# Designing a minibinder for UPF0102 protein D6795_19625

The target is the bacterial UPF0102 protein D6795_19625.

Target sequence: MQGKGQSLGRMGEERAVAYLERGGYEIVARNYRIRSGEIDIIARKGGILVFVEVKTRRSRTFGSGEESIDRAKQRQIAKTAAHYLQTLPPLERDIRFDVITVQISEGDVWISHIPDAFSTPEGTFYG

Starting binder: ELKEFNLNDFSKAEIIAAVKDFLEEVKKKGPEGNMTAEEIEALIEELEAAKSDNEVQKILYNLYQEKGDAAIAKILQHLKKRYQ

This is the structural model for those sequences.
């Protein structure tokens, strides 16, 4: 049996994948993981390779929570993306880091796509 | 089966209209969604200054980061009310 957090996160990821496919993105990989990080979705459109973080939320009362992608998470994503790029032919590529939020509110699902949501820290890319 | 809405399908003008409805609710009822009237007014000014749909989505993402789910949920409620 899946835990509540895993079920919500899986549903959110599935919705994000469907959203991207409807937008003409090709899904290249899901849950790409290295020892020090992971990327939820790797997708491609129009010559751009897109690394996507999916944030899934159910409605809750106001309070604390992990509601942002902090700099440590951004560095982790960038490092994981750099690792993924090393597995590919050495071609010139445009890359982009996106966020998709999946909000469940009052029995509805709201999807928001933020293209180019953050930049990588300098010194984590080759090129 | 859950209904699915794509926030990116709403124009800058539609989003601003919904946020203005949220402002009126807060003026009548007091702070809601973790926002005061003054904070919502500042959000409207920021949205009005946005130069692209991508910039609008970034503004809403920053709001989510600063105010959490409650503020966004109110905006979504007003979007649904206006355009459903």
């Amino acid at each position: 049996m899946q835990g509540k957090g895993q079920s919500l996160g899986r549903m959110g990821e599935e919705r994000a994948v469907a959203y991207l496919e409807r937008g003409g993105y090709e899904i290249v990989a899901r849950n790409y993981r290295i020892r020090s990080g992971e990327i939820d979705i790797i997708a491609r459109k129009g010559g751009i390779l897109v690394f996507v973080e999916v944030k899934t939320r159910r409605s809750r009362t106001f309070g604390s929570g992990e509601e942002s992608i902090d700099r440590a998470k951004q560095r982790q994503i960038a490092k994981t993306a750099a690792h993924y790029l090393q597995t590919l032919p050495p071609l010139e590529r445009d890359i982009r880091f996106d966020v998709i939020t999946v909000q469940i509110s009052e029995g509805d699902v709201w999807i928001s796509h933020i293209p180019d949501a953050f930049s990588t820290p300098e010194g984590t890319f080759y090129g | 089966e859950l209904k699915e809405f794509n926030l990116n399908d709403f124009s800058k003008a539609e989003i601003i209209a919904a946020v203005k409805d949220f402002l009126e609710e807060v003026k009548k009822k007091g702070p809601e969604g973790n926002m005061t009237a003054e904070e919502i007014e500042a959000l409207i000014e920021e949205l009005e200054a946005a130069k692209s749909d991508n910039e609008v989505q970034k503004i809403l993402y920053n709001l989510y980061q600063e105010k959490g789910d409650a503020a966004i949920a109110k905006i979504l409620q007003h979007l649904k009310k206006r355009y459903q």

All structures and binding effects described here are computed, and none has been measured.

## F5Y and K58Y

What happens when binder residues Phe5 and Lys58 both become tyrosine?

Result: The pair is predicted to be harmless but brings no gain, so the starting design remains the parent. Tyr5, like Phe5, rests against target Asp108 and Trp110 and forms backbone hydrogen bonds with Val109 and Ile111. Tyr58 gives up the lysine's hydrogen bond to the target's Asp116 backbone and only grazes Ile114 and Ala117.

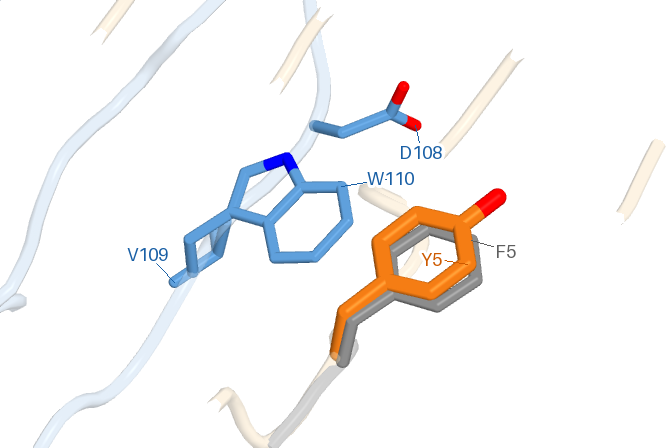
F5Y near target Asp108, Val109 and Trp110, with the old side chain gray, the new one orange and target residues blue. Each close-up shows one of several predicted models, with close polar atoms joined by dashes; a bond that most other predictions lack is treated as absent in the text.

## L2Y and L7Y

How do tyrosines fare in the loops flanking the binder's strand?

Result: The calculation strongly disfavors L2Y with L7Y and cannot place the binder reliably. In the parent, Leu2 lies against target Gly107 and Val109, while Leu7 touches Ser112 and bonds to Ile111 backbone to backbone. Bulky rings may disturb this strand pairing, though either mutation could be responsible.

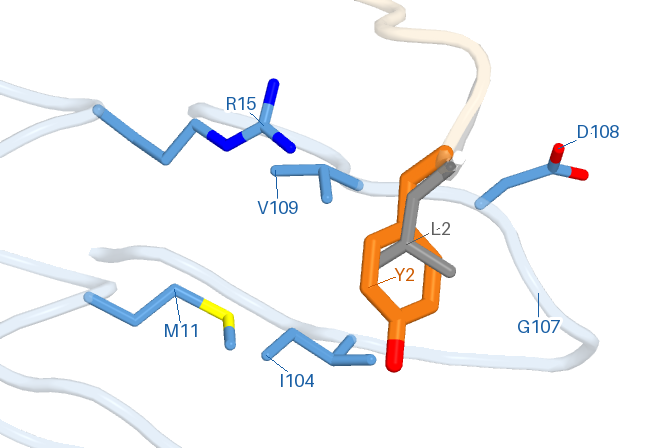
L2Y near target Arg15, Gly107 and Val109.

## E4W

What does tryptophan do in place of Glu4 on the binder's strand?

Result: E4W is predicted to destabilize the complex greatly, leaving the binding mode uncertain. Glu4 forms salt bridges with target Arg15 and Arg22 and touches Val109 and Ile111. Tryptophan cannot offset the arginines' positive charge, which probably explains much of the loss.

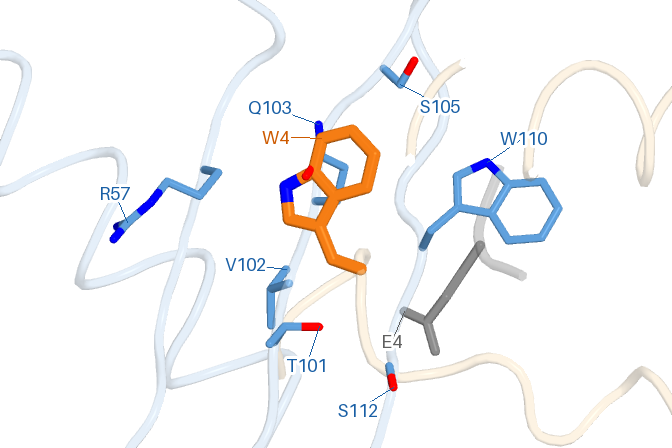
E4W overlaid on the parent's pose, with target Arg57, Gln103 and Trp110.

## L2M and I72M

What follows from methionine at binder positions 2 and 72?

Result: This variant is predicted to stabilize the complex greatly and becomes the parent. Met2 keeps the leucine's contacts with target Gly107 and Val109. In helix 4, Met72 brushes target Gln103, where Ile72 had no lasting partner, and binder Tyr64 gains contact with target Thr101. Flexible methionines may settle in more easily, but these modest changes hardly explain so large a gain, and neither mutation can be credited alone.

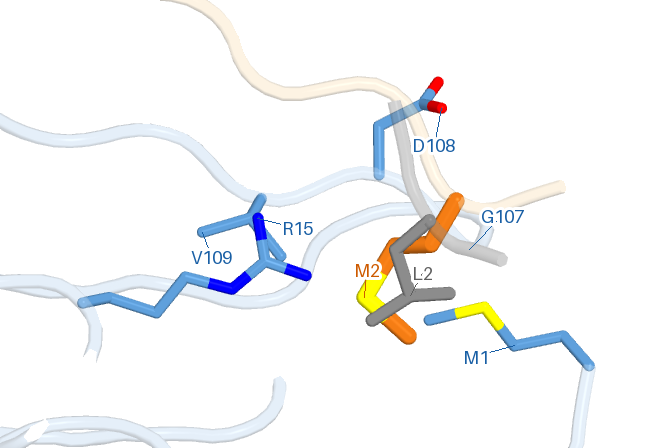
L2M near target Arg15, Gly107 and Val109.

## F5Y and N6H

How does the binder's strand respond to tyrosine at position 5 and histidine at position 6?

Result: The calculation favors the pair, and both mutations pass into the new parent. Tyr5 preserves the contacts of Phe5. Asn6 touched target Tyr19, whereas His6 reaches Ile111 too, so its ring may cover this patch more fully. F5Y brought no gain alongside K58Y, which hints at His6 as the source without proving it.

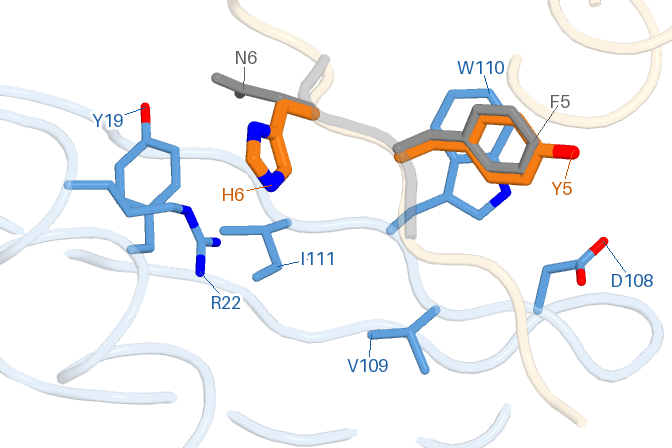
F5Y and N6H near target Tyr19, Arg22, Trp110 and Ile111.

## M2W and H6L

What if binder Met2 becomes tryptophan and His6 becomes leucine?

Result: The combination is predicted to be very harmful. Trp2 still meets target Gly107 and Val109, and Leu6 still meets Tyr19 and Ile111. Elsewhere, binder Lys3 loses a backbone hydrogen bond to target Asp108, and binder Asp69 trades contact with target Ser59 for a salt bridge to Arg57. The large indole may displace the binder's N-terminus, although losing histidine could also matter.

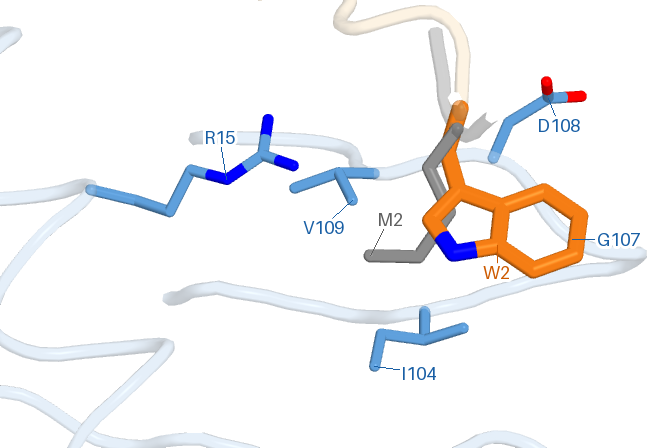
M2W near target Ile104, Gly107 and Val109.

## M2E and N8F

How do glutamate at binder position 2 and phenylalanine at position 8 fare?

Result: A large destabilization is predicted, with no dependable docking arrangement. Glu2 brings a charge to the position that covered the target's nonpolar Gly107 and Val109. Phe8 lacks the amide with which Asn8 hydrogen-bonds to the target's His113 backbone. Either change could loosen an end of the paired strand.

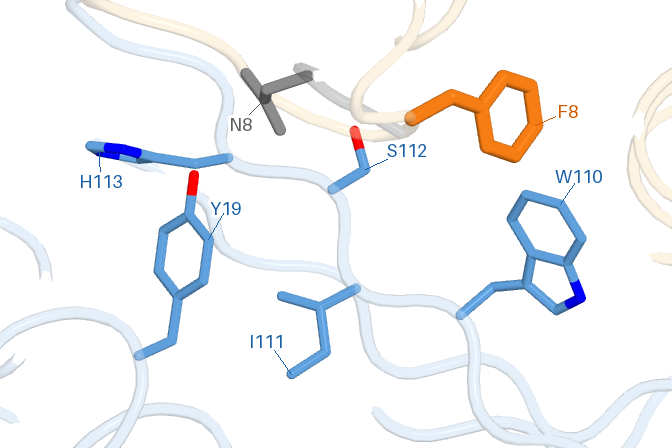
N8F overlaid on the parent's pose, with target Tyr19, Ser112 and His113.

## M2L and N54Q

What comes of restoring binder Leu2 while lengthening Asn54 in helix 3 to glutamine?

Result: The variant is disfavored by the calculation. Leu2 touches target Gly107 and Val109 as Met2 does, but Gln54 only skims target Pro115 and Asp116, where Asn54 sat against Pro115. Binder Lys3 loses its bond to target Asp108, and binder Leu76 leaves target Gln103. This fits a preference for Met2, though N54Q may share the cost.

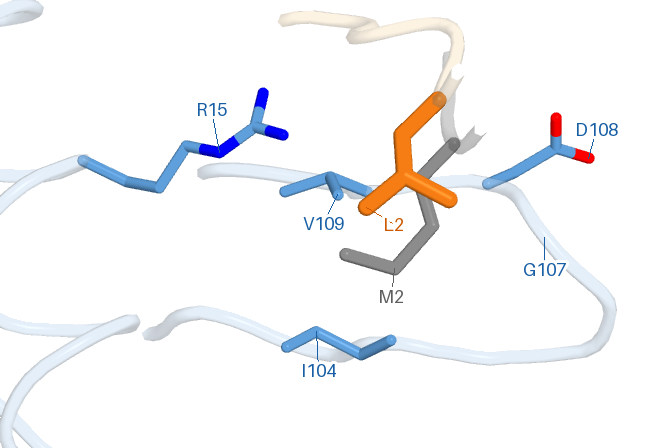
M2L near target Ile104, Gly107 and Val109.

## D69P

What does proline do at the start of the binder's helix 4?

Result: D69P is predicted to be helpful and is carried forward. Pro69 keeps the aspartate's contact with target Ser59 and its backbone hydrogen bond to Gln103, and adds contact with Arg57. Proline often suits a helix's first turn, so its rigid ring may hold the backbone in a useful shape.

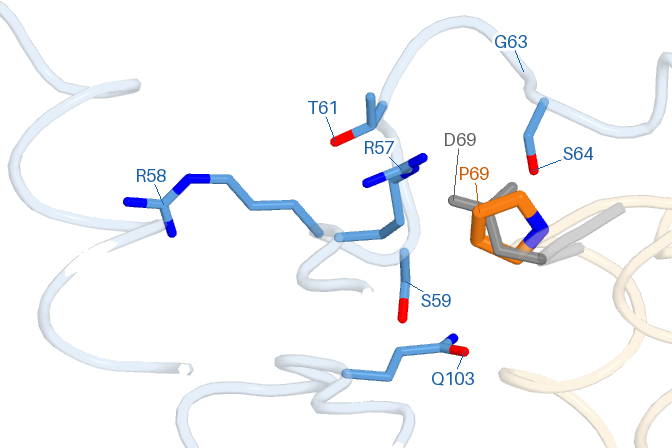
D69P near target Arg57, Ser59 and Gln103.

## N8E and F10Y

How does the loop after the binder's strand take glutamate at position 8 and tyrosine at position 10?

Result: Together they are predicted to destabilize the complex. Glu8 abandons target His113, including the bond to its backbone, and hydrogen-bonds to Tyr19 instead. Tyr10 lies against target Trp110 just as Phe10 does. The switch of partners at position 8 is the more visible change and may be a poor trade.

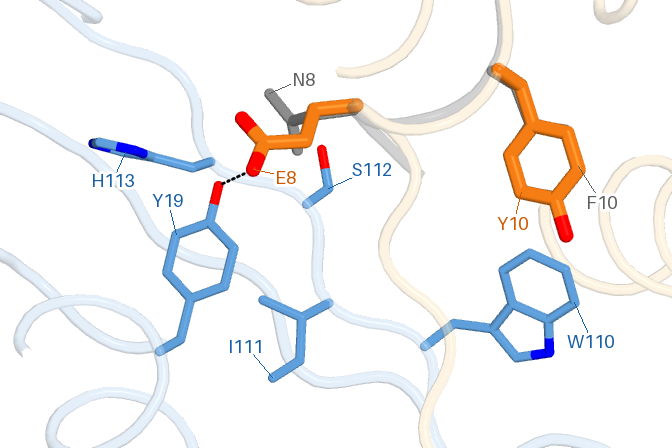
N8E and F10Y near target Tyr19, Trp110 and His113.

## E4R and F10L

What happens when binder Glu4 becomes arginine and Phe10 becomes leucine?

Result: This pair is heavily disfavored, and the calculation finds no trustworthy pose. Arg4 puts a positive charge where glutamate paired with target Arg15 and Arg22, so repulsion is likely. Leu10 also removes an aromatic partner of target Trp110. The outcome agrees with E4W in suggesting that position 4 needs its acid.

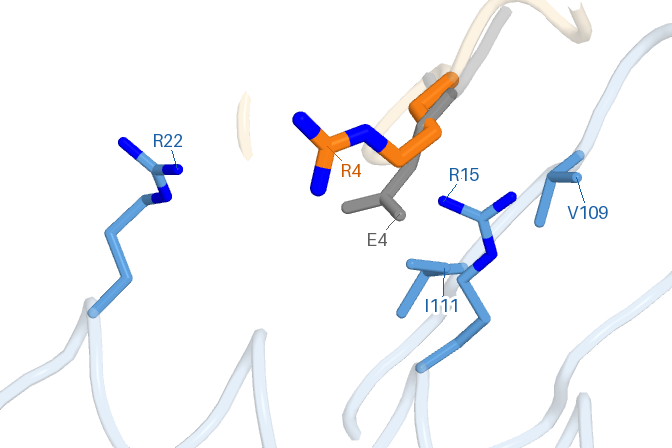
E4R near target Arg15, Arg22 and Ile111.

## Y61N

What is the effect of asparagine in place of Tyr61 in the binder's helix 3?

Result: Y61N is predicted to do great harm. Tyr61 spans target Lys55, Val99, Thr101 and Ile114, while Asn61 reaches only Ile114. Binder Lys58, Tyr64 and Gln65 pick up contacts with target Ile114, Arg57 and Ser68, respectively, but these do not compensate. A small polar side chain probably leaves this largely nonpolar patch poorly covered.

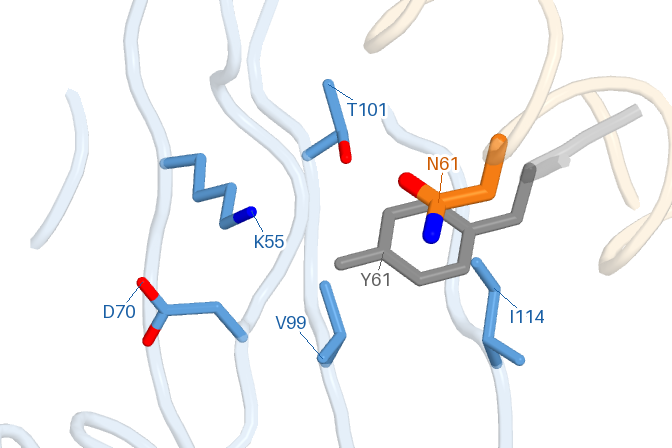
Y61N near target Lys55, Val99, Thr101 and Ile114.

## N8F and Y64A

What follows when binder Asn8 becomes phenylalanine and Tyr64 becomes alanine?

Result: The calculation disfavors this variant by a wide margin. Phe8 loses the hydrogen bond to target His113 and makes only glancing contact with it and Tyr19. Ala64, in helix 3, falls short of target Thr101, which the tyrosine touched, and binder Gln65 loses its bond to target Asp70. With losses in both regions, the cost cannot be assigned to one mutation.

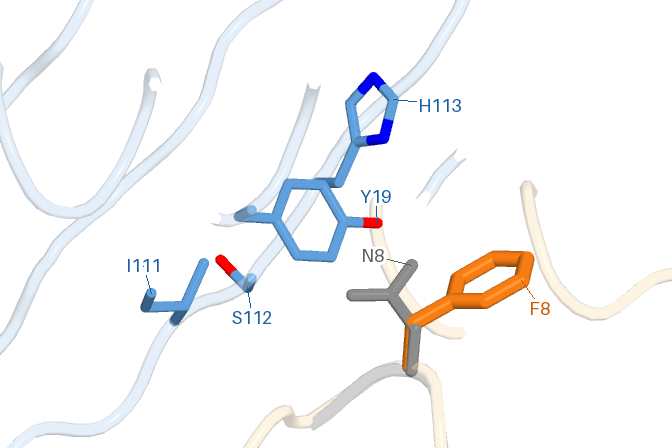
N8F near target Tyr19, Ser112 and His113.

## Q65L

How does leucine compare with Gln65 in the binder's helix 3?

Result: Q65L is predicted to be neutral, and the parent keeps Gln65. Leu65 rests against target Asp70 but cannot hydrogen-bond to it as glutamine does. Binder Tyr61 now bonds to Asp70, which may make up the difference.

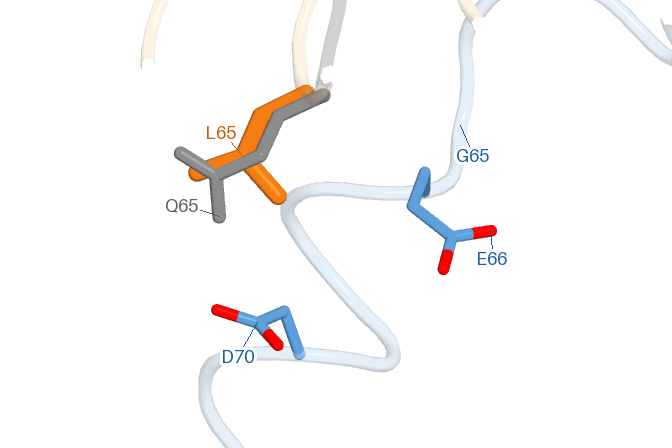
Q65L near target Gly65, Glu66 and Asp70.

## L7F

What does phenylalanine do in place of binder Leu7?

Result: The mutation is predicted to be harmful. Phe7 retains the backbone bond with target Ile111 and the contact with Ser112, but binder Gln57 loses its hydrogen bond to that serine. The larger ring may crowd the spot where the binder's loop and helix 3 meet the target.

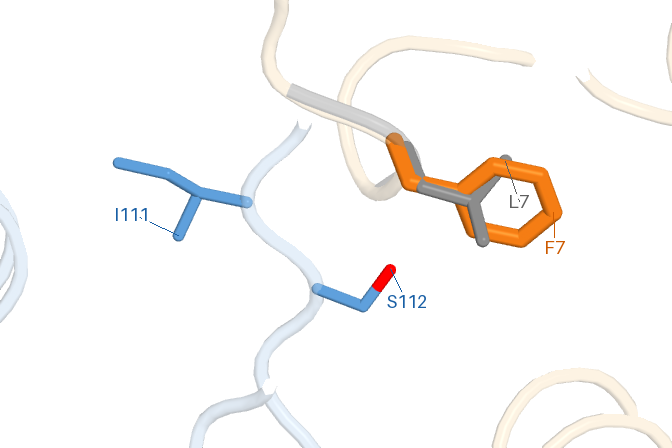
L7F near target Ile111 and Ser112.

## Y5F and N8Q

What if binder Tyr5 reverts to phenylalanine and Asn8 lengthens to glutamine?

Result: The complex is predicted to be less stable. Phe5 has the same partners as Tyr5, and Gln8 keeps the bond to the target's His113 backbone while also touching Ser112. The contacts do not explain the decline.

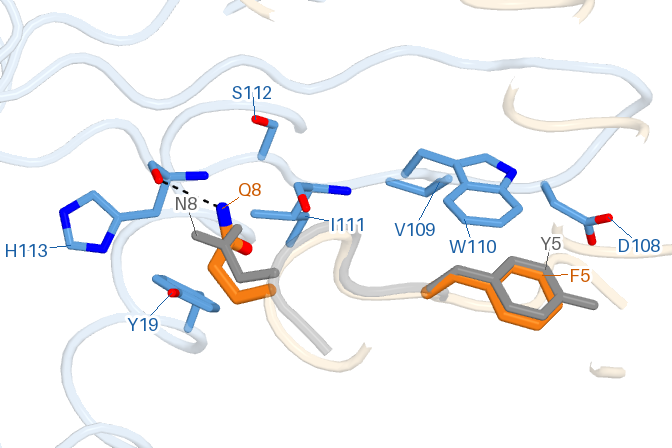
Y5F and N8Q near target Asp108, Trp110, Ser112 and His113.

## K3R and P69L

How do arginine at binder position 3 and leucine at position 69 fare?

Result: The calculation disfavors them. Arg3 preserves the lysine's backbone bonds with target Asp108 and Val109. Leu69 keeps the proline's contacts and lies more fully against target Gln103, while binder Gln77 gains a hydrogen bond to target Glu106. Since added contacts bring no benefit, the loss of proline's rigidity may matter, though K3R could contribute.

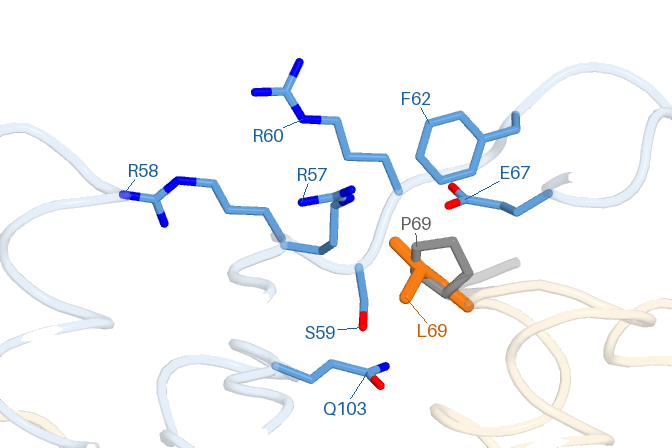
P69L near target Arg57, Ser59 and Gln103.

## Y61F

What happens when binder Tyr61 loses its hydroxyl?

Result: Y61F is predicted to be harmless, with no advantage, so Tyr61 stays. Phe61 loses target Lys55 but still covers Val99, Thr101 and Ile114. Binder Gln65 shifts from target Asp70 to Ser68 and the Ile69 backbone. Set beside Y61N, this suggests that the ring matters much more than the hydroxyl.

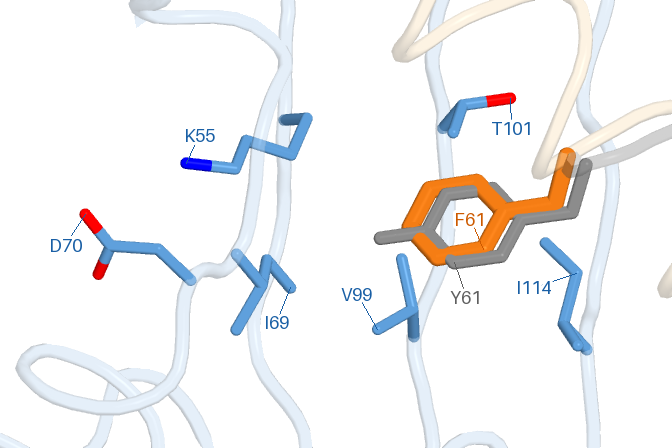
Y61F near target Lys55, Val99, Thr101 and Ile114.

## The final design

The best design carries L2M, F5Y, N6H, D69P and I72M. It is predicted to form a much more stable complex than the starting binder, and its interface is modelled with confidence.

Final binder: EMKEYHLNDFSKAEIIAAVKDFLEEVKKKGPEGNMTAEEIEALIEELEAAKSDNEVQKILYNLYQEKGPAAMAKILQHLKKRYQ

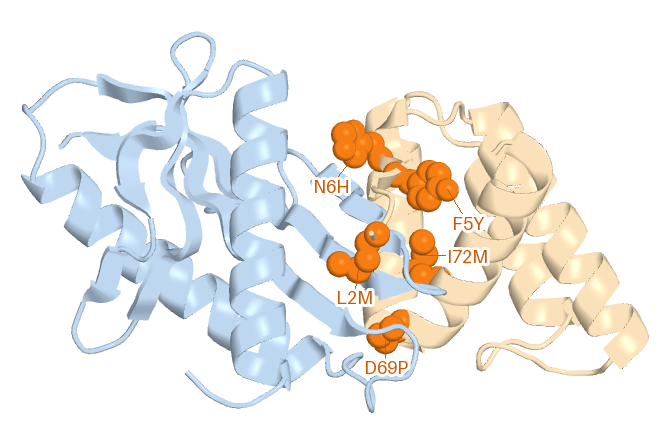
The final complex, with the target pale blue, the binder pale orange and side chains that differ from the start as orange spheres.

## What this target wants from a binder

The predictions favor a binder that pairs its backbone with the target's Val109 to Ile111 strand and lays helices alongside it. The clearest side-chain preferences are an acid at binder position 4, facing target Arg15 and Arg22, and an aromatic ring at position 61, covering target Val99, Thr101 and Ile114. Leucine is favored over phenylalanine at position 7, and proline over aspartate at position 69.

Paired mutations give weaker support to flexible methionines at binder positions 2 and 72, histidine at 6, asparagine at 8 and tyrosine at 64. In the model, binder Tyr5, Phe10, Leu76 and Leu79 surround target Trp110, and binder Lys80 forms a salt bridge with target Asp108. Position 65 accepts either glutamine or leucine.

The calculations argue against removing or reversing the charge at binder position 4, placing a small polar residue at 61, or putting bulky rings at 2, 7 or 8.